Scientist: The target is hydroxymethylglutaryl-CoA reductase from an Anaerolineae bacterium, possibly just one domain of it: MAVPSFLLKKLYIKGSLKNTAQGFELALKNNLAPGSLIGLGPLKIDETEYPPSAVTMVTPQGEFKGDQVSSKSPLTFAMNTEVKIRVQGEPISEGTHHIVFSVLTREVGRIEFDLTDNLTP

The starting design is an 81-residue minibinder: SEEEEEEEELLERLKDAVFERLMARMPPRISRREFARLVRRIVREMRPRNELVRRLLRRAERFFQRNYPLMRRIYRARAAQ

Where do they meet?

Colleague: The binder's first helix lies against target F6 and L7, while its acidic E12, D16 and E20 pair with target K9 and K10. Its third helix also reaches F6 and covers target loops, including M1, V3, P4, L32 to P34, and M79. All structures here are predicted, and each swap's effect is read from a computed score for the interface, not measured.

Scientist: With the starting design as the baseline, what does E to D at position 20 do?

Colleague: The modelled interaction is about the same, so the baseline stays. Aspartate is a carbon shorter but still forms the salt bridge from the first helix to target K10. Binder E12 loses its pairing with target K9, at no evident cost.

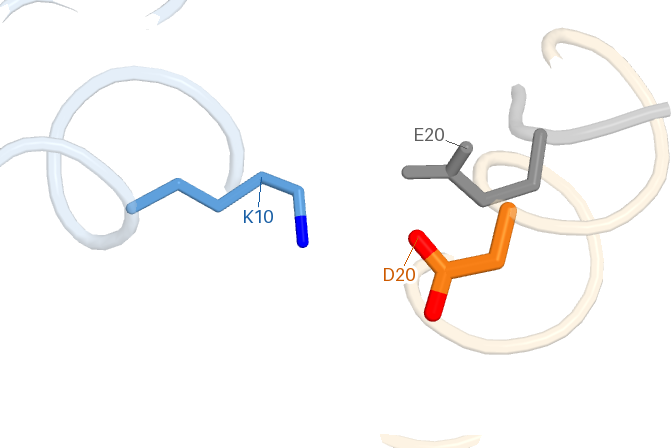
E to D at position 20 beside target K10, with the old side chain gray, the new one orange and target residues blue. Throughout, dashed lines are the polar contacts of just the one model drawn; the text counts only contacts that most of the models share.

Scientist: What about R to F at position 73, in the third helix?

Colleague: The modelled interaction gets stronger, and this mutant becomes the baseline. Arginine hydrogen-bonds to the backbone of target P34, whereas phenylalanine rests against target E107 and V108. Binder F19 also gains target L32, and binder L70 gains target L7. The added nonpolar contact plausibly outweighs the lost hydrogen bonding.

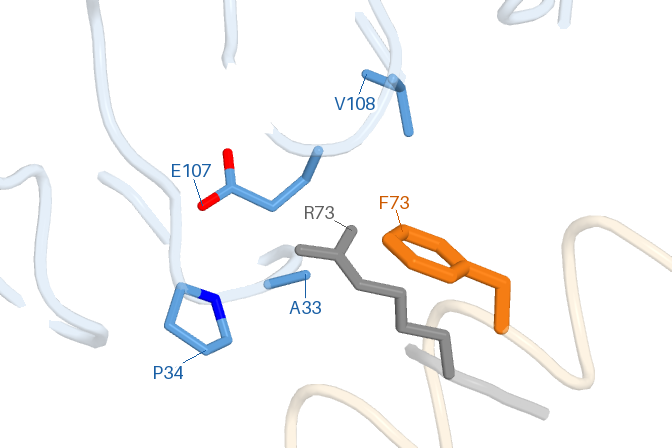
R to F at position 73, with target A33, P34, E107 and V108.

Scientist: Further along that helix, how does R to H at position 78 fare?

Colleague: It is inferior by the score and is dropped. Arginine hydrogen-bonds to the backbones of target N31 and L32 and leans on L32 and M79. The shorter histidine keeps N31 and M79 but lets go of L32, which may explain the decline.

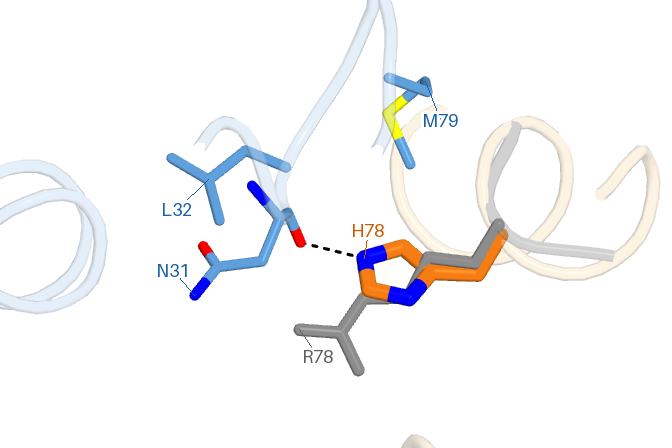
R to H at position 78, with the old binder laid onto the new pose near target N31, L32 and M79.

Scientist: And F to H at position 19, in the first helix?

Colleague: The modelled interaction gets far weaker, so phenylalanine stays. Its ring sits among target F6, L7, K10 and L32. The mutant cannot be placed reliably on the target, so its contacts are unknown, but a more polar ring probably suits this largely greasy patch poorly.

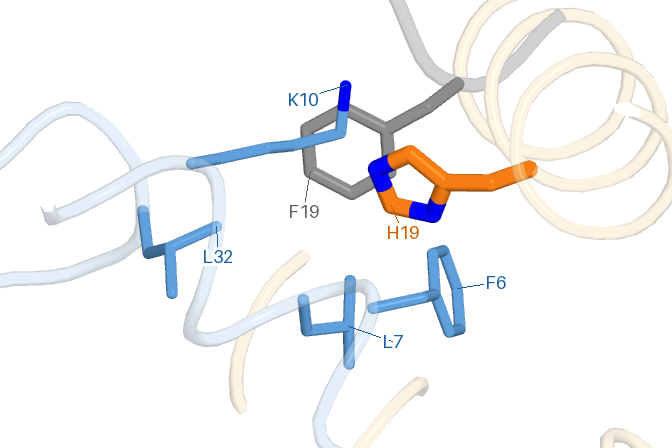
F to H at position 19, with target F6, L7, K10 and L32.

Scientist: What happens with A to L at position 79?

Colleague: The score is essentially unchanged, and so is the baseline. Neither side chain at this third-helix position touches the target consistently, so the extra bulk seems to have nothing to work against.

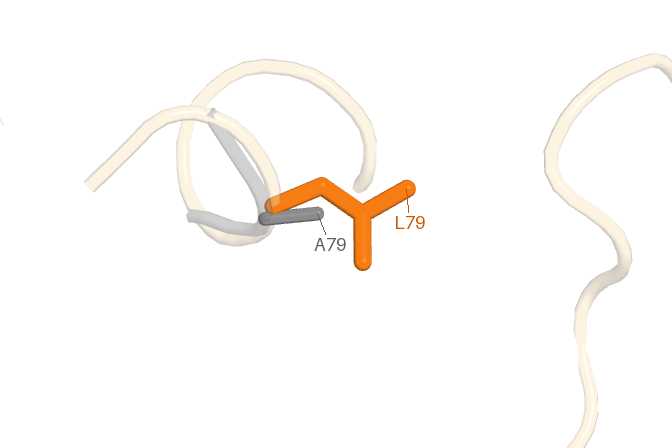
A to L at position 79, with no target residue close enough to draw.

Scientist: Suppose two third-helix swaps come together, F to Q at position 63 and N to L at position 67?

Colleague: That mutant is far superior by the score, and both swaps join the baseline. Glutamine keeps phenylalanine's contact with target F6 but gives up P4. Leucine settles onto that proline, which asparagine only grazes. A nonpolar side chain is a natural partner for a proline ring, though neither swap can be credited alone.

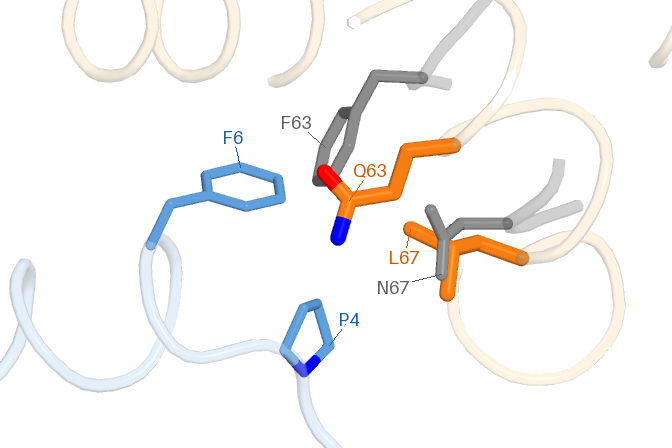
F to Q at position 63 and N to L at position 67, with target P4 and F6.

Scientist: How about L to P at position 70, in the same helix?

Colleague: It comes out about level by the score, and leucine is retained. Leucine touches target M1, V3 and P4, and proline keeps M1 and P4. Proline often strains a helix, and binder F19 loses some packing too, so the contacts don't readily explain this tolerance.

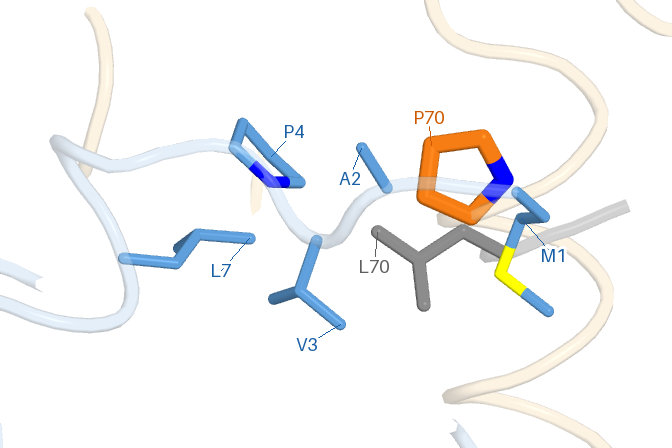
L to P at position 70, with target M1, A2, V3, P4 and L7.

Scientist: What does L to F at position 67 give?

Colleague: A weaker modelled interaction, so the baseline holds. The ring keeps target P4 and adds F6, while binder Q63 loses F6 and binder E12 shifts from target K9 to S5 and F6. The larger side chain may be unsettling its surroundings despite making new contact.

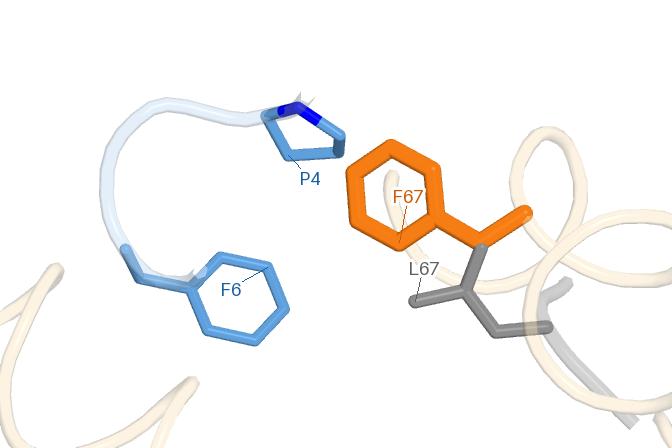
L to F at position 67, with target P4 and F6.

Scientist: And R to H at position 78, on the present baseline?

Colleague: This time the modelled interaction hardly changes, and arginine stays. Histidine now preserves the hydrogen bonds to the backbones of both target N31 and L32, and it touches M79. That fits the idea that losing L32 is what hurts on the earlier baseline. One swap can behave differently in different backgrounds.

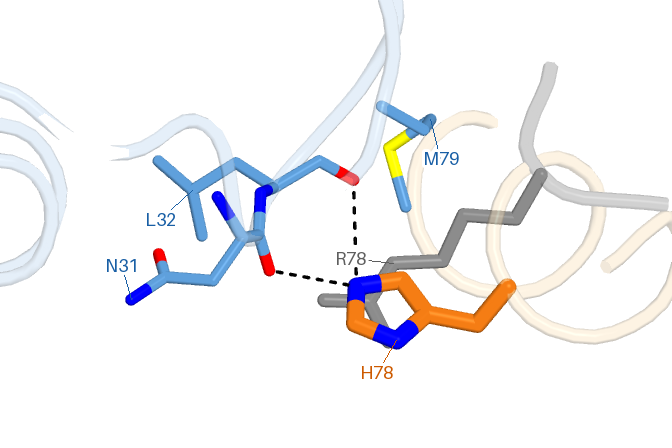
R to H at position 78, with target N31, L32 and M79.

Scientist: What comes of L to Y at position 70?

Colleague: It is far inferior by the score and is set aside. Tyrosine keeps target M1, V3 and P4 and adds A2, including a backbone hydrogen bond. However, binder E12 and E20 lose their salt bridges to target K9 and K10. Accommodating the big ring may shift the first helix's fit.

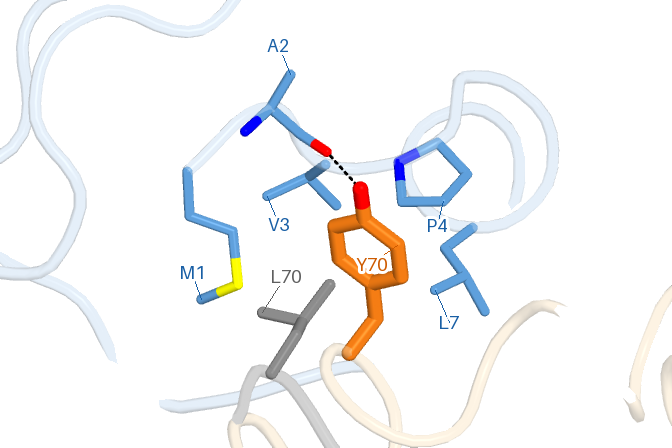
L to Y at position 70, with target M1, A2, V3, P4 and L7.

Scientist: Back in the first helix, what about F to L at position 19?

Colleague: The modelled interaction becomes much weaker, and phenylalanine remains. In this baseline it touches target L7, K10 and L32. Leucine touches F6, L7 and K10 but misses L32, and the salt bridges from binder E12 and E20 disappear. Being hydrophobic is apparently not enough here, and the ring's size and shape probably matter.

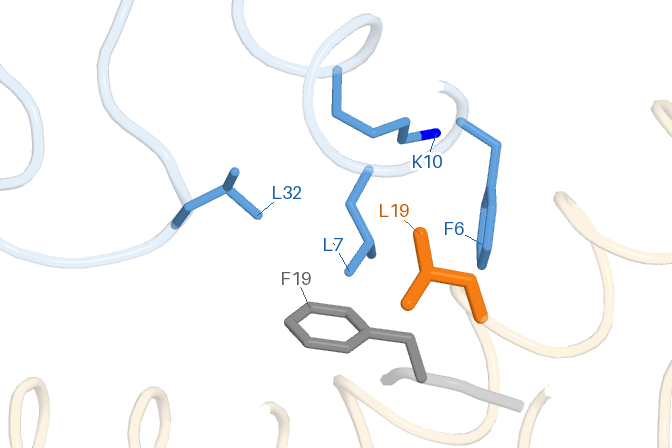
F to L at position 19, with target F6, L7, K10 and L32.

Scientist: How does this baseline respond to E to D at position 20?

Colleague: With no real change by the score, so the swap isn't kept. Either acid pairs with target K10, and the other contacts hold.

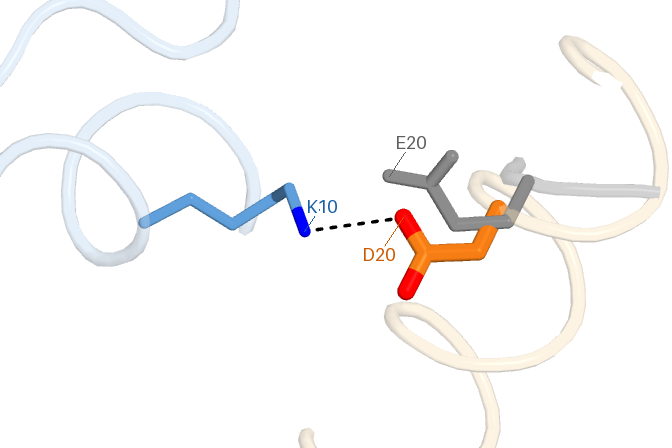
E to D at position 20, with target K10.

Scientist: What if K to F at position 15 is combined with R to M at position 78?

Colleague: The pair is far inferior by the score, and neither is carried forward. In the first helix, phenylalanine lies against target F6 as lysine does. In the third, methionine cannot make arginine's hydrogen bonds and only brushes target N31, L32 and M79. Binder F73 also trades target M1, E107 and V108 for A33. Those losses could contribute, but the blame can't be divided between the swaps.

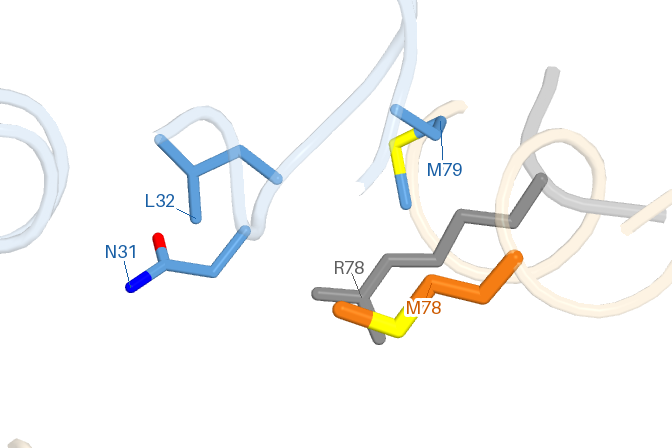
R to M at position 78, with target N31, L32 and M79.

Scientist: And L to Y at position 70 together with F to L at position 73?

Colleague: The modelled interaction gets far weaker, leaving the baseline as it is. Tyrosine again bonds to the backbone of target A2, and binder E12 again loses target K9. Leucine at 73 keeps target M1 but not E107 or V108. Tyrosine alone already causes a large drop, so this says little about the leucine.

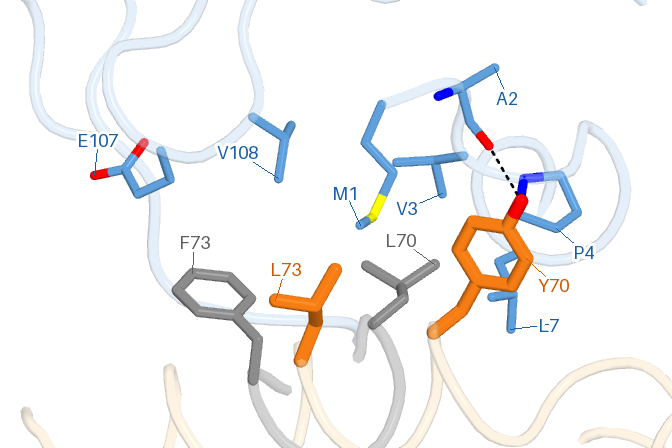
L to Y at position 70 and F to L at position 73, with target M1 to P4, L7, E107 and V108.

Scientist: What does K to Q at position 15 do?

Colleague: It is superior by the score and becomes the baseline. Both side chains rest on target F6, so the contacts don't explain the gain. Removing a positive charge near a target helix bearing K9 and K10 might help, but that is conjecture.

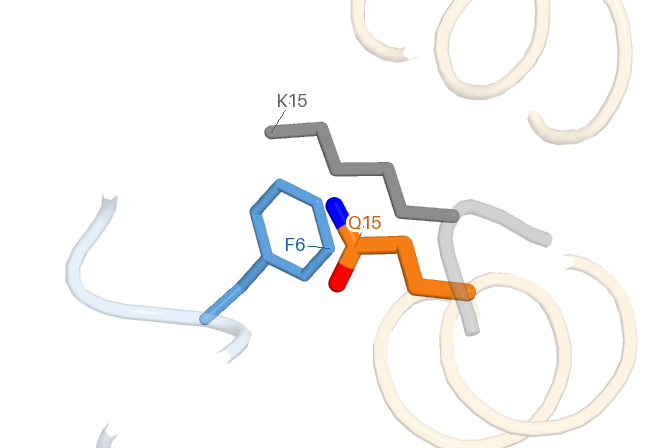
K to Q at position 15, with target F6.

Scientist: How about R to K at position 72?

Colleague: The modelled interaction holds steady, and arginine is kept. The swap preserves the charge at a third-helix position where neither residue has a lasting contact with the target.

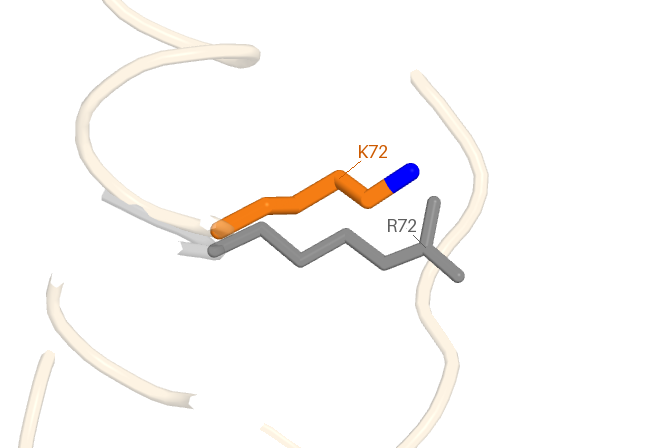
R to K at position 72, with no target residue near enough to show.

Scientist: With Q15 in the binder, what follows from E to D at position 20?

Colleague: Once more it is a near tie by the score, and glutamate stays. The salt bridge to target K10 survives, suggesting that either length of acid can reach the flexible lysine.

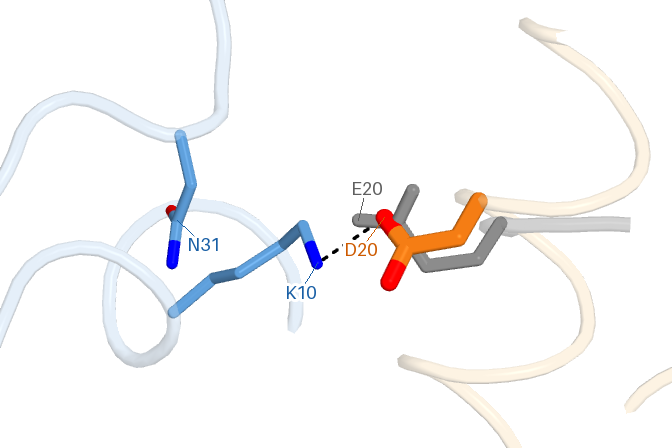
E to D at position 20, with target K10 and N31.

Scientist: What about D to S at position 16 plus F to L at position 64?

Colleague: Together they weaken the modelled interaction and are dropped. In the first helix, serine replaces a salt bridge to target K10 with a hydrogen bond and some packing. In the third, leucine still touches target F6, but binder L67 no longer does. The lost charge pair, looser cover over F6, or both could be responsible.

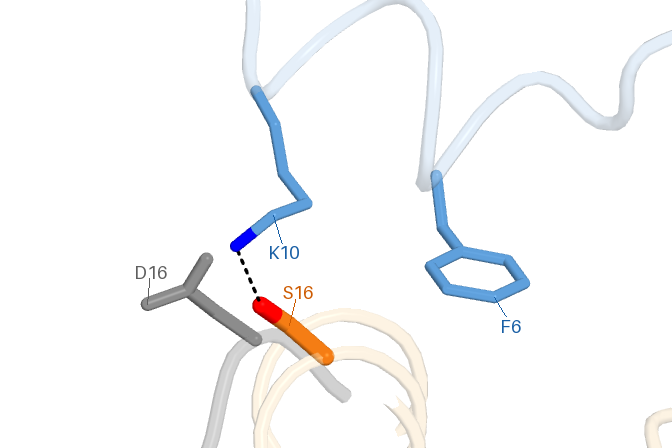
D to S at position 16, with target F6 and K10.

Scientist: And F to D at position 19?

Colleague: That mutant is far inferior by the score, so the baseline stands. Aspartate forms a salt bridge with target K10 but abandons L7 and L32, while binder E20 loses its own bridge to K10. It seems to exchange one charge pair for another while sacrificing hydrophobic packing.

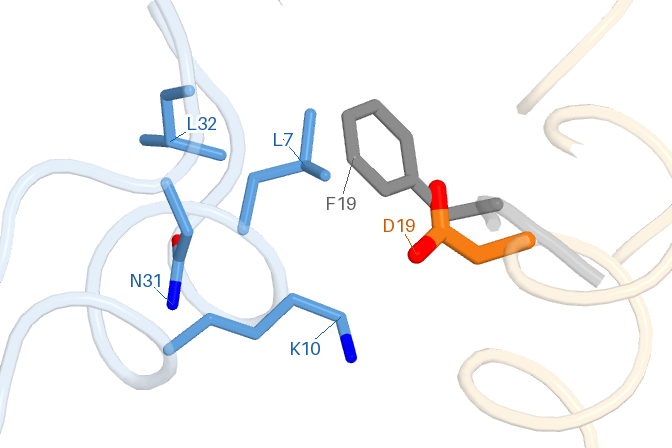
F to D at position 19, with target L7, K10, N31 and L32.

Scientist: Which design is best overall?

Colleague: The one carrying K to Q at position 15, F to Q at position 63, N to L at position 67 and R to F at position 73. It is far superior to the start by the score, and its interface is predicted with confidence. Its sequence is: SEEEEEEEELLERLQDAVFERLMARMPPRISRREFARLVRRIVREMRPRNELVRRLLRRAERQFQRLYPLMRFIYRARAAQ

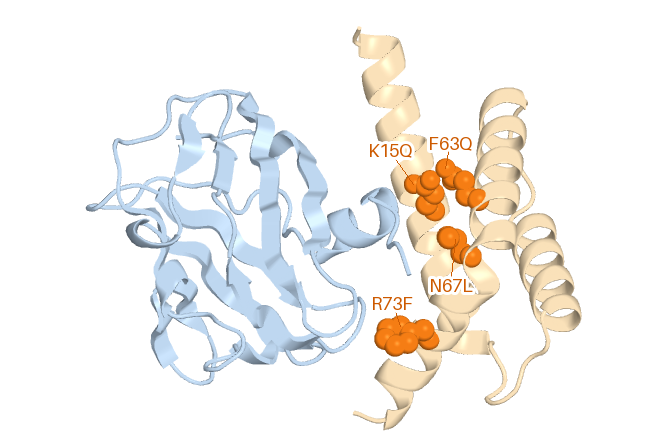
The whole final complex, with the target pale blue, the binder pale orange and side chains that differ from the start as orange spheres.

Scientist: So what does this target want from a binder?

Colleague: On the binder's first helix, the predictions favor phenylalanine at 19, against target L7, K10 and L32. Around it, acids at 12, 16 and 20 meet target K9 and K10, with either acid serving at 20. Glutamine is preferred to lysine at 15, beside target F6.

On the third helix, they favor a nonpolar face of F64, L67, L70 and F73 over the target's stretch from M1 to F6, with L67 accompanied by Q63. Arginine is the safer choice at 78, near target N31, L32 and M79, although only its M79 contact persists in the final model. The swaps at 72 and 79, away from steady contact, make little difference.

The predictions argue against histidine, leucine or aspartate at 19, phenylalanine at 67 and tyrosine at 70. They also disfavor F15 paired with M78, and S16 paired with L64. An extra local contact appears to be a poor trade when it comes with the loss of existing salt bridges to the target's lysines.